How can an antibody cover an oily patch while satisfying the charges around it? That is the problem at this site on a bacterial amino acid-binding protein, where hydrophobic side chains sit among aspartates, glutamates and lysines.

Target: MKIKQVSIFIENKAGTLSAPCKLLSDAGINIVTLCLADTNDFGIMRLIVKDWQKAKKLLESKDYAVKITDVVAIEVEDRPGGLASILSVLEKSKLNVEYMYAFTSGKNGRAVLVFCFENPDEAVQILSSKGINVLGETHIFQK

Starting antibody Fv: VH: EVQLLESGGGLVQPGGSLRLSCAASGLTIRSSRMTWVRQAPGKGLEWVSGIKSGSDTTYYADSVKGRFTISRDNSKNTLYLQMNSLRAEDTAVYYCAKFSVRRQPIEYWGQGTLVTVSS VL: DIQMTQSPSSLSASVGDRVTITCRSSQGKIYFVAWYQQKPEKAPQSLIYANDRLSSGVPSRFSGSGSGTDFTLTISNLQPEDFATYYCQQARFGSSTFGGGTKVEIK

Structure prediction before any mutation:
């Protein structure tokens, strides 16, 4: 149960964030969550959207190179120690996390985090076997 | 139509200096990431230097750092490479090129200009 | 400090053949690879960008693939004009590096 992340590459200067966001907005594509990562040289805008195939096509039509990455959505207790508990399981399972960021929605005292693993298929299998709630597309794009 | 036109190459003695020029048409140097790439005779391509769009942040390969300076003149829409303390291993065809962060590689190449460093 | 190892360094092939050129990164944090074609006495020309997208005017017999550290250029149905040298490039602007090149020769 993996989800797709859309990434594009932008200059570190004024005005470069708004253009791709407006492009997606004008096409009716809602950005559910995002992360802007900084490199030494340029920015990486990472996006979670429902119709990632439409987003990819649209961004490519404006000459954006688009990278699609498999990421894993993990439900975490929204309480002290909730994240630490999940991170402890990841460490003990020797799962390499490349990065993570928050999802914008949470319900019933639970939050959702997006994780990029070195091996996402292995991560899903191990986390599911340990009873950790891994969320699929139907869960994260509904409600 | 985009064109990049290099000039200023020639024969120079070791320790000498040259300035290469790249005149651009169909694109604006000020708003473009520009780079120099060289190719020694019979060898592969080597990235040399780059300059960011909008800012004057510059980058250099270790082999040329401290000896070469990339710059631009926005009023003439021209990119420059000042080459000082030239060595025999700097002998190459030098290409001016435009880089795109959005697309992420070189979009346009110039024709090249030959620099020969020889006694 | 990313090295791009391109293989083979040369190959011989006939018109109509399918050829495959590989490019391997020393590090797994490359976002995109580009491919260039260079004919003798000519400037390089963009062939593939963003791993698998054809540059304008490039025939569909060219294709790119790969991710992570391993990238591939494939030429299906090799034509006489395809005998050239091919370069891959990883393109972090301030630290861009090229592969060593692959010369494709007529058999």
């Amino acid at each position: 149960m993996k989800i797709k992340q859309v990434s594009i590459f932008i200059e570190n200067k004024a005005g470069t964030l708004s253009a791709p966001c407006k492009l997606l907005s004008d096409a009716g594509i809602n950005i559910v969550t995002l992360c802007l990562a900084d490199t030494n040289d340029f920015g990486i805008m990472r996006l979670i959207v429902k119709d990632w195939q439409k987003a990819k096509k649209l961004l490519e039509s404006k000459d954006y190179a688009v990278k699609i990455t498999d990421v894993v959505a993990i439900e975490v207790e929204d309480r002290p120690g909730g994240l630490a508990s999940i991170l402890s399981v990841l460490e003990k399972s020797k799962l390499n996390v490349e990065y993570m960021y928050a999802f914008t929605s949470g319900k019933n005292g639970r939050a959702v985090l997006v994780f990029c693993f070195e091996n996402p298929d292995e991560a899903v299998q191990i986390l599911s076997s340990k009873g950790i709630n891994v969320l699929g597309e139907t869960h994260i794009f509904q409600k | 139509e985009v064109q990049l036109l290099e000039s200023g190459g020639g024969l120079v003695q070791p320790g000498g200096s040259l300035r290469l020029s790249c005149a651009a048409s169909g694109l604006t140097i000020r708003s473009s990431r520009m780079t120099w790439v060289r190719q020694a005779p019979g060898k592969g391509l080597e990235w040399v230097s780059g300059i960011k769009s909008g800012s004057d942040t510059t980058y250099y390969a270790d082999s040329v750092k401290g000896r070469f300076t990339i710059s631009r003149d926005n009023s003439k829409n021209t990119l420059y490479l000042q080459m000082n303390s030239l060595r025999a291993e700097d002998t190459a065809v030098y290409y001016c090129a435009k880089f795109s962060v959005r697309r992420q590689p070189i979009e346009y190449w110039g024709q090249g200009t030959l620099v020969t460093v020889s006694s | 400090d990313i090295q791009m190892t391109q293989s083979p360094s040369s190959l011989s092939a006939s018109v109509g053949d399918r050829v495959t050129i590989t490019c391997r990164s020393s590090q797994g944090k490359i976002y995109f690879v580009a491919w260039y074609q260079q004919k003798p006495e000519k400037a390089p020309q963009s062939l593939i960008y963003a791993n698998d997208r054809l540059s304008s005017g490039v025939p569909s017999r060219f294709s790119g693939s790969g991710s992570g550290t391993d990238f591939t250029l494939t030429i299906s149905n090799l034509q006489p004009e395809d005998f050239a040298t091919y370069y891959c490039q990883q393109a972090r602007f301030g630290s861009s590096t090229f592969g060593g090149g692959t010369k494709v020769e007529i058999k």

All structures and binding effects here are computed predictions, not measurements. Antibody residues are labelled VH or VL and numbered sequentially along each chain; unlabelled residues are the target's. Each round is compared with the reference, the best design so far.

## Round 1: VH 33 and 102

VH Arg33 forms salt bridges with Glu11 and Asp41, while VH Arg102 touches Lys62, Tyr64 and Ala65. Does changing VH arginine 33 to tyrosine and VH arginine 102 to glutamine raise, lower or preserve binding?

Prediction: Raises it, and both edits stay. The tyrosine packs against both acids, and the glutamine adds a hydrogen bond to Asp63's backbone. Together these may outweigh the lost salt bridges.

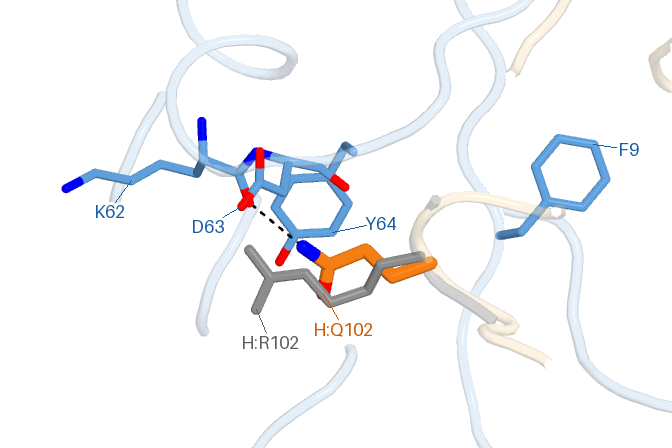
VH arginine 102 (gray) to glutamine (orange), with the target's Lys62, Asp63 and Tyr64 in blue. Dashes in these pictures mark polar contacts in a single prediction; the text counts only contacts that most of the models share.

## Round 2: VH 104

VH Gln104 lies against Phe9 and Ala65. What does VH glutamine 104 to leucine do to the complex?

Prediction: Strengthens it, so the leucine joins the reference. It contacts Phe9 and Phe42, whose rings probably suit a hydrocarbon better than a polar amide.

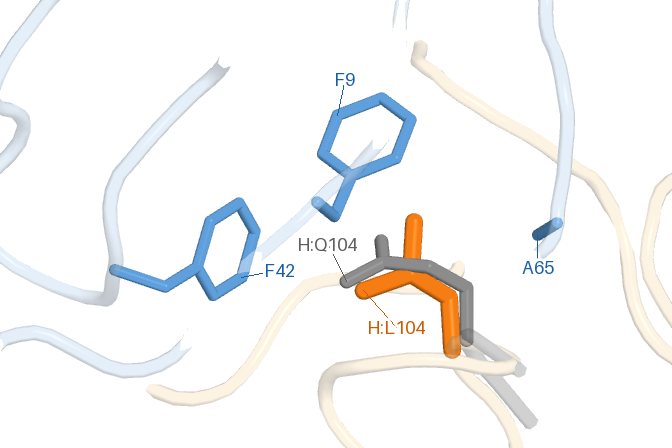
VH glutamine 104 to leucine, with Phe9, Phe42 and Ala65.

## Round 3: VL 32 and 94

VL Phe32 touches Phe9, Ala65, Val66 and Lys67; VL Gly94's backbone hydrogen-bonds to Asp41. With VL phenylalanine 32 to leucine and VL glycine 94 to threonine, is binding stronger or weaker?

Prediction: Stronger, and both carry forward. The leucine gives up only Val66. The threonine adds packing against Asn40 and Asp41 and hydrogen-bonds to Asp41, plausibly helping, though neither edit is tested alone.

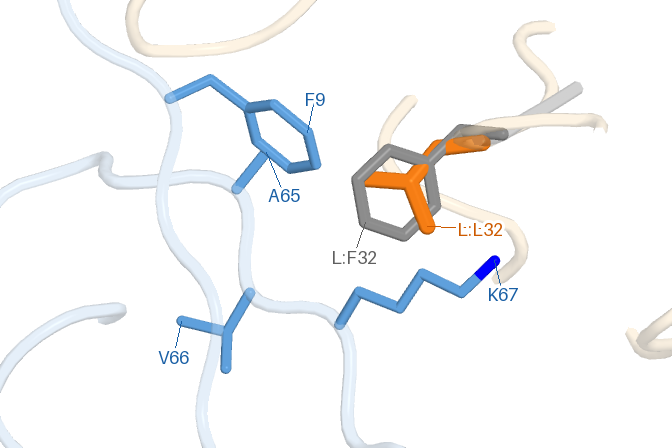
VL phenylalanine 32 to leucine, with Phe9, Ala65, Val66 and Lys67.

## Round 4: VH 104 and VL 31

VH Leu104 and VL Tyr31 both cover Phe9 and Phe42, and the tyrosine also reaches Ile44. Do VH leucine 104 to glycine and VL tyrosine 31 to phenylalanine raise, lower or preserve binding?

Prediction: They lower it sharply. The phenylalanine retains the tyrosine's packing, but the glycine makes no lasting contact, probably leaving a hydrophobic gap.

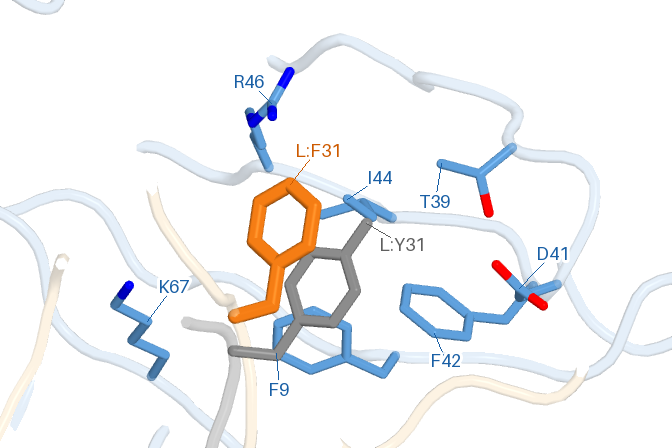
VL tyrosine 31 to phenylalanine, with Phe9, Phe42 and Ile44.

## Round 5: VH 103

VH Arg103 rests against Asp63. What does VH arginine 103 to serine do to the complex?

Prediction: Nothing notable, so the arginine stays. Serine only grazes Asp63 and Ala65, suggesting that a long, charged side chain is optional here.

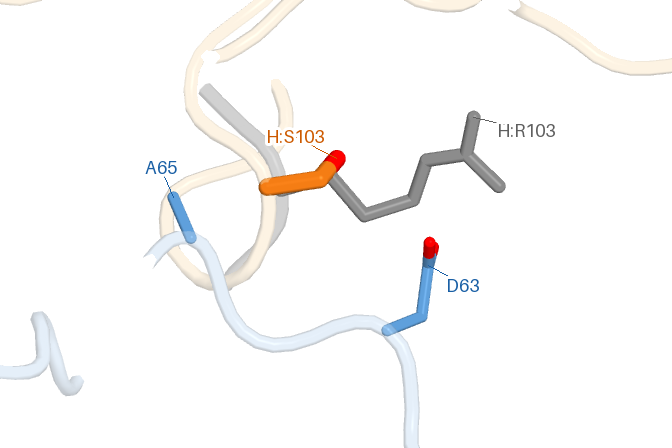
VH arginine 103 to serine, with Asp63 and Ala65.

## Round 6: VH 33 and VL 53

VH Tyr33 leans on Glu11, and VL Arg53 forms a salt bridge with Glu60. After VH tyrosine 33 to arginine and VL arginine 53 to histidine, is binding stronger or weaker?

Prediction: Much weaker. The restored arginine pairs with Glu11, but the histidine replaces the Glu60 salt bridge with a hydrogen bond, and VL Arg92 loses its bridge to Asp41. Either edit could be responsible.

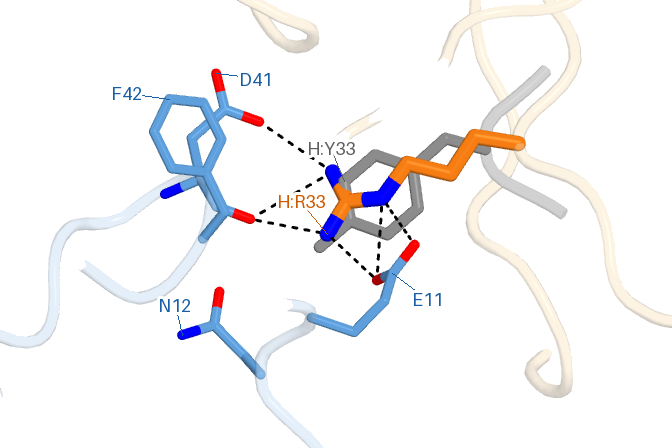
VH tyrosine 33 to arginine, with Glu11 and Asp41.

## Round 7: VH 103

VH Arg103 still sits against Asp63. Does VH arginine 103 to glycine raise, lower or preserve binding?

Prediction: Lowers it greatly. Glycine hardly reaches Ala65, and VH Val101 and VH Phe99 lose Phe9 and Phe42, respectively. Since serine is tolerated, glycine's flexibility may be unsettling the CDR-H3 loop.

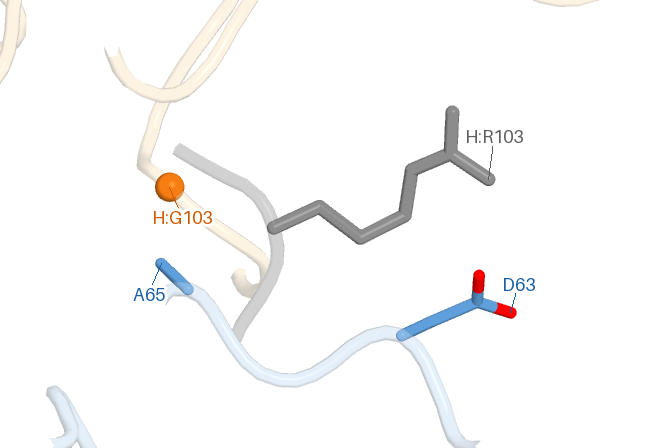
VH arginine 103 to glycine, with Asp63 and Ala65.

## Round 8: VH 29 and 105

Neither VH Ile29 nor VH Pro105 consistently touches the target. What do VH isoleucine 29 to valine and VH proline 105 to isoleucine do to the complex?

Prediction: They strengthen it and enter the reference. Neither new residue makes steady contact, so the gain has no direct explanation. VH Leu104 now reaches Ala65, perhaps reflecting a resettled loop.

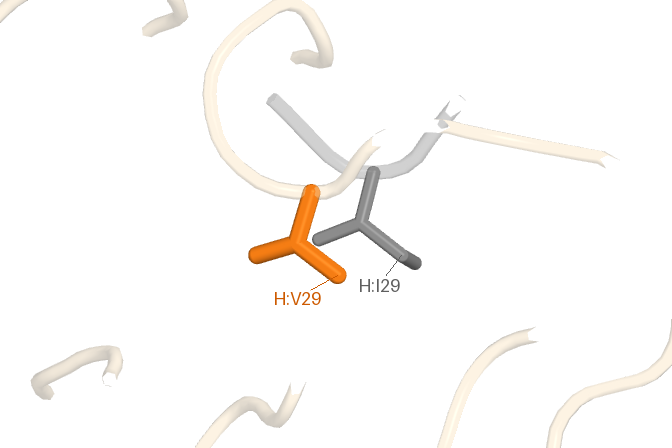
VH isoleucine 29 to valine, with no target residue near enough to draw.

## Round 9: VL 31 and 50

VL Tyr31 covers Phe9, Phe42 and Ile44, and its backbone hydrogen-bonds to Lys67; VL Ala50 meets Ala65. Do VL tyrosine 31 to phenylalanine and VL alanine 50 to valine make binding stronger or weaker?

Prediction: Far weaker. The valine still meets Ala65, but the phenylalanine loses steady contact. That ring stays packed in round 4, so crowding by the valine is a possible cause.

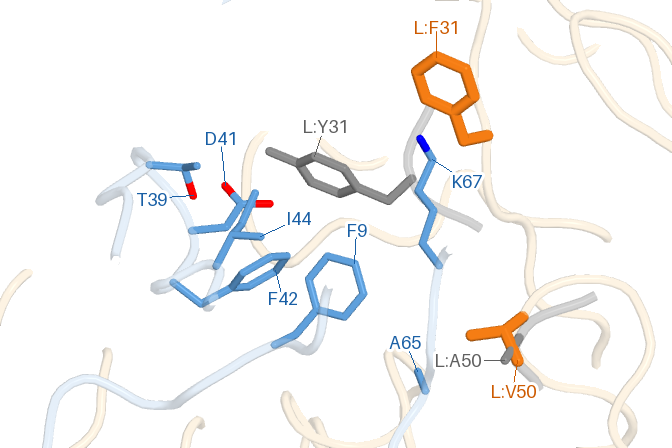
VL tyrosine 31 to phenylalanine and VL alanine 50 to valine, with Phe9, Phe42 and Ala65.

## Round 10: VH 59 and 99

VH Tyr59 hydrogen-bonds to Asn40's backbone, and VH Phe99 touches Phe42. Do VH tyrosine 59 to phenylalanine and VH phenylalanine 99 to leucine raise, lower or preserve binding?

Prediction: They lower it. VH Phe59 lies against Asn40 and Asp41 but lacks a hydroxyl for bonding, while VH Leu99 loses Phe42. Both losses may matter.

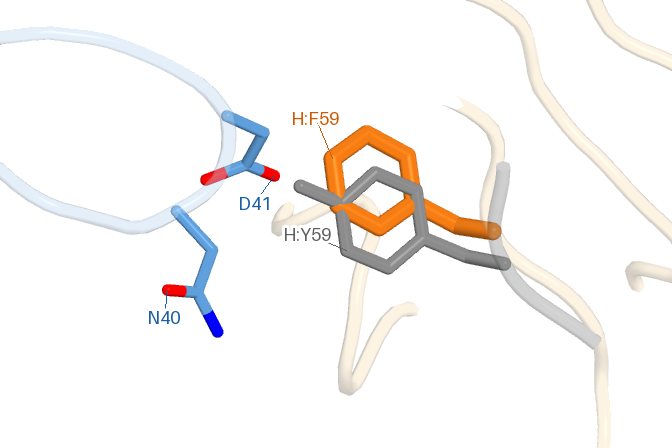
VH tyrosine 59 to phenylalanine, with Asn40 and Asp41.

## Round 11: VH 101 and 104

VH Val101 nestles among Phe9, Ile10, Glu11 and Phe42; VH Leu104 touches both rings and Ala65. What do VH valine 101 to lysine and VH leucine 104 to valine do to the complex?

Prediction: They weaken it severely, leaving no reliable binding arrangement. Burying lysine's charge among hydrophobic groups is a likely cost.

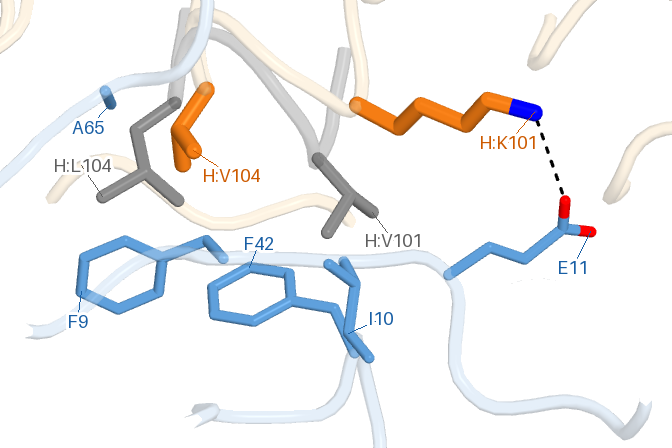
VH valine 101 to lysine and VH leucine 104 to valine, with Phe9, Ile10 and Phe42.

## Round 12: VH 101 and 103

VH Val101 occupies that same niche, and VH Arg103 now forms a salt bridge with Asp63. With VH valine 101 to glutamate and VH arginine 103 to asparagine, is binding stronger or weaker?

Prediction: Much weaker, again without a trustworthy placement. Glutamate would face oily surroundings and repulsion from Glu11, though the asparagine may contribute.

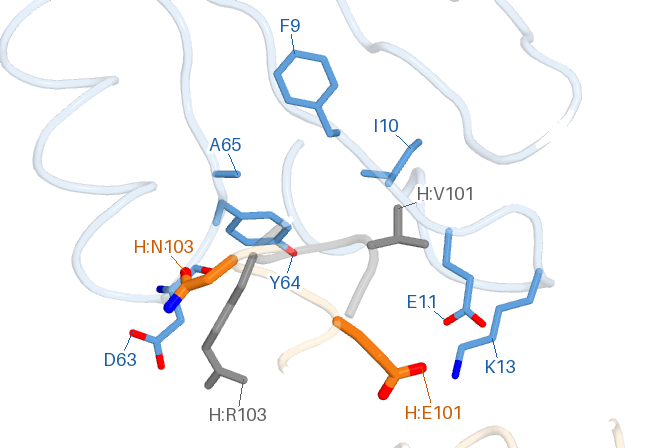
VH valine 101 to glutamate and VH arginine 103 to asparagine, with Phe9, Glu11 and Asp63.

## Round 13: VH 59 and 104

VH Tyr59 bonds to Asn40's backbone, and VH Leu104 contacts Phe9, Phe42 and Ala65. Do VH tyrosine 59 to methionine and VH leucine 104 to phenylalanine raise, lower or preserve binding?

Prediction: They lower it substantially. The methionine finds no steady partner, the phenylalanine trades Ala65 for Ile10, and the antibody shifts, shedding several hydrogen bonds. The ring may be too bulky.

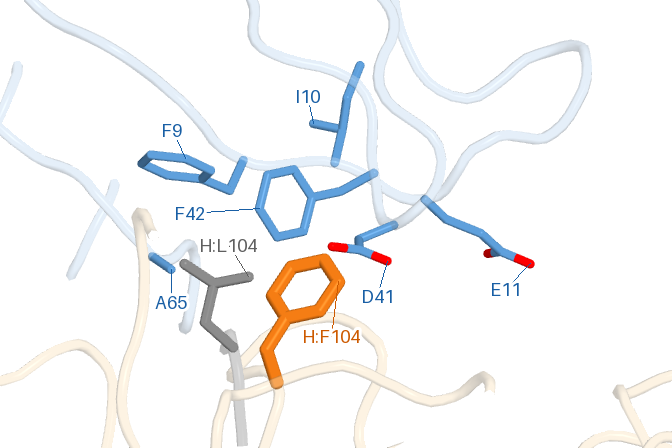
VH leucine 104 to phenylalanine, with Phe9, Ile10, Phe42 and Ala65.

## Round 14: VL 50

VL Ala50 sits against Ala65. What does VL alanine 50 to isoleucine do to the complex?

Prediction: Weakens it greatly. Isoleucine still touches Ala65, but VL Tyr31 leaves Phe9 and Phe42. This echoes round 9 and suggests that a branched side chain wedges the surfaces apart.

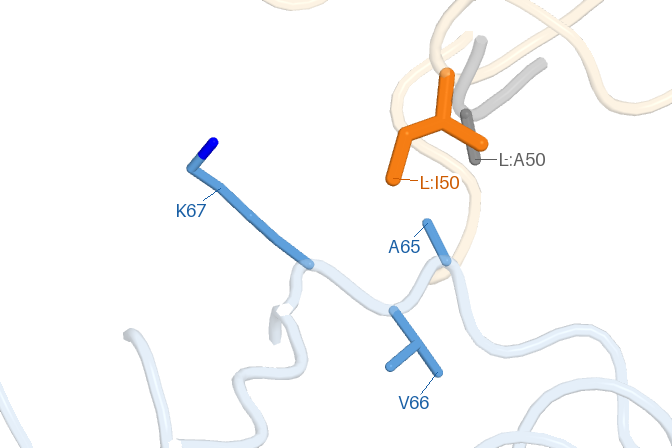
VL alanine 50 to isoleucine, with Ala65, Val66 and Lys67.

## Round 15: VH 104

VH Leu104 spans Phe9, Phe42 and Ala65. Does VH leucine 104 to valine make binding stronger or weaker?

Prediction: Neither; about equal, so the leucine remains. Valine reaches the same partners, which points to the lysine as round 11's main problem.

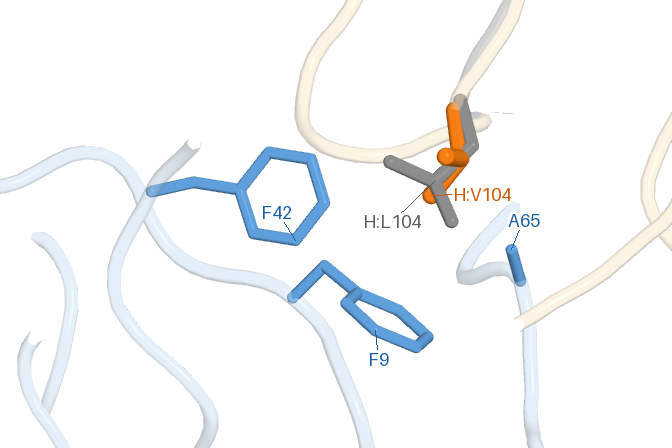
VH leucine 104 to valine, with Phe9, Phe42 and Ala65.

## Round 16: VH 103 and VL 30

VH Arg103 pairs with Asp63, while VL Ile30 just brushes Lys67. Do VH arginine 103 to tyrosine and VL isoleucine 30 to tyrosine raise, lower or preserve binding?

Prediction: They lower it. VH Tyr103 hydrogen-bonds to Asp63 and VL Tyr30 reaches Glu98, but VL Tyr31 loses Ile44 and Lys67, and VL Tyr49 loses Asp63. The new rings may displace existing contacts.

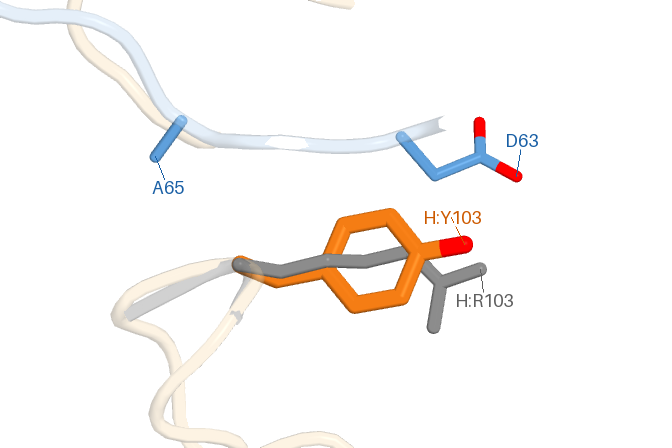
VH arginine 103 to tyrosine, with Asp63 and Ala65.

## What this target wants

The best design combines the edits of rounds 1, 2, 3 and 8 and is predicted to bind far better than the start.

Its sequence: VH: EVQLLESGGGLVQPGGSLRLSCAASGLTVRSSYMTWVRQAPGKGLEWVSGIKSGSDTTYYADSVKGRFTISRDNSKNTLYLQMNSLRAEDTAVYYCAKFSVQRLIIEYWGQGTLVTVSS VL: DIQMTQSPSSLSASVGDRVTITCRSSQGKIYLVAWYQQKPEKAPQSLIYANDRLSSGVPSRFSGSGSGTDFTLTISNLQPEDFATYYCQQARFTSSTFGGGTKVEIK

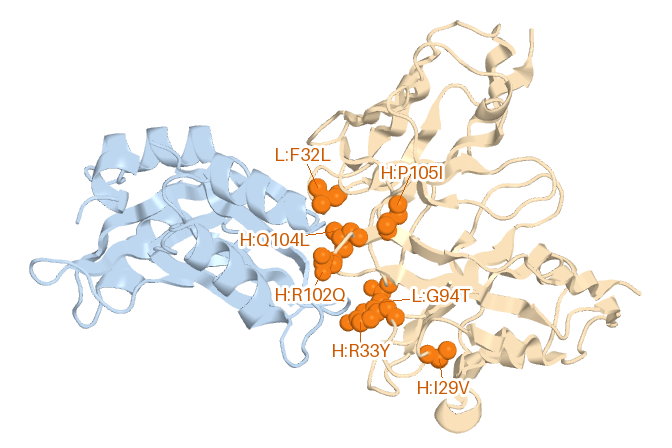
The final complex, with the target pale blue, the antibody pale orange and side chains changed from the start as orange spheres.

The predictions favor hydrophobic cover for Phe9 and Phe42: valine at VH 101 and leucine or valine at VH 104, flanked by VH Phe99 and VL Tyr31. Around the rim they favor hydrogen-bonding partners, with VH Tyr33 and VL Thr94 at Asp41, VH Tyr59 at Asn40, and VH Gln102 along the backbone from Lys62 to Ala65. VL Arg53 supplies a countercharge for Glu60. Support for these rim positions comes from paired edits, so their individual worth is uncertain.

The clearest predicted penalties are for glycine at VH 103, where arginine or serine serves, and for bulk at VL 50, which suits alanine. Paired edits also argue against charge at VH 101 and against glycine or phenylalanine at VH 104.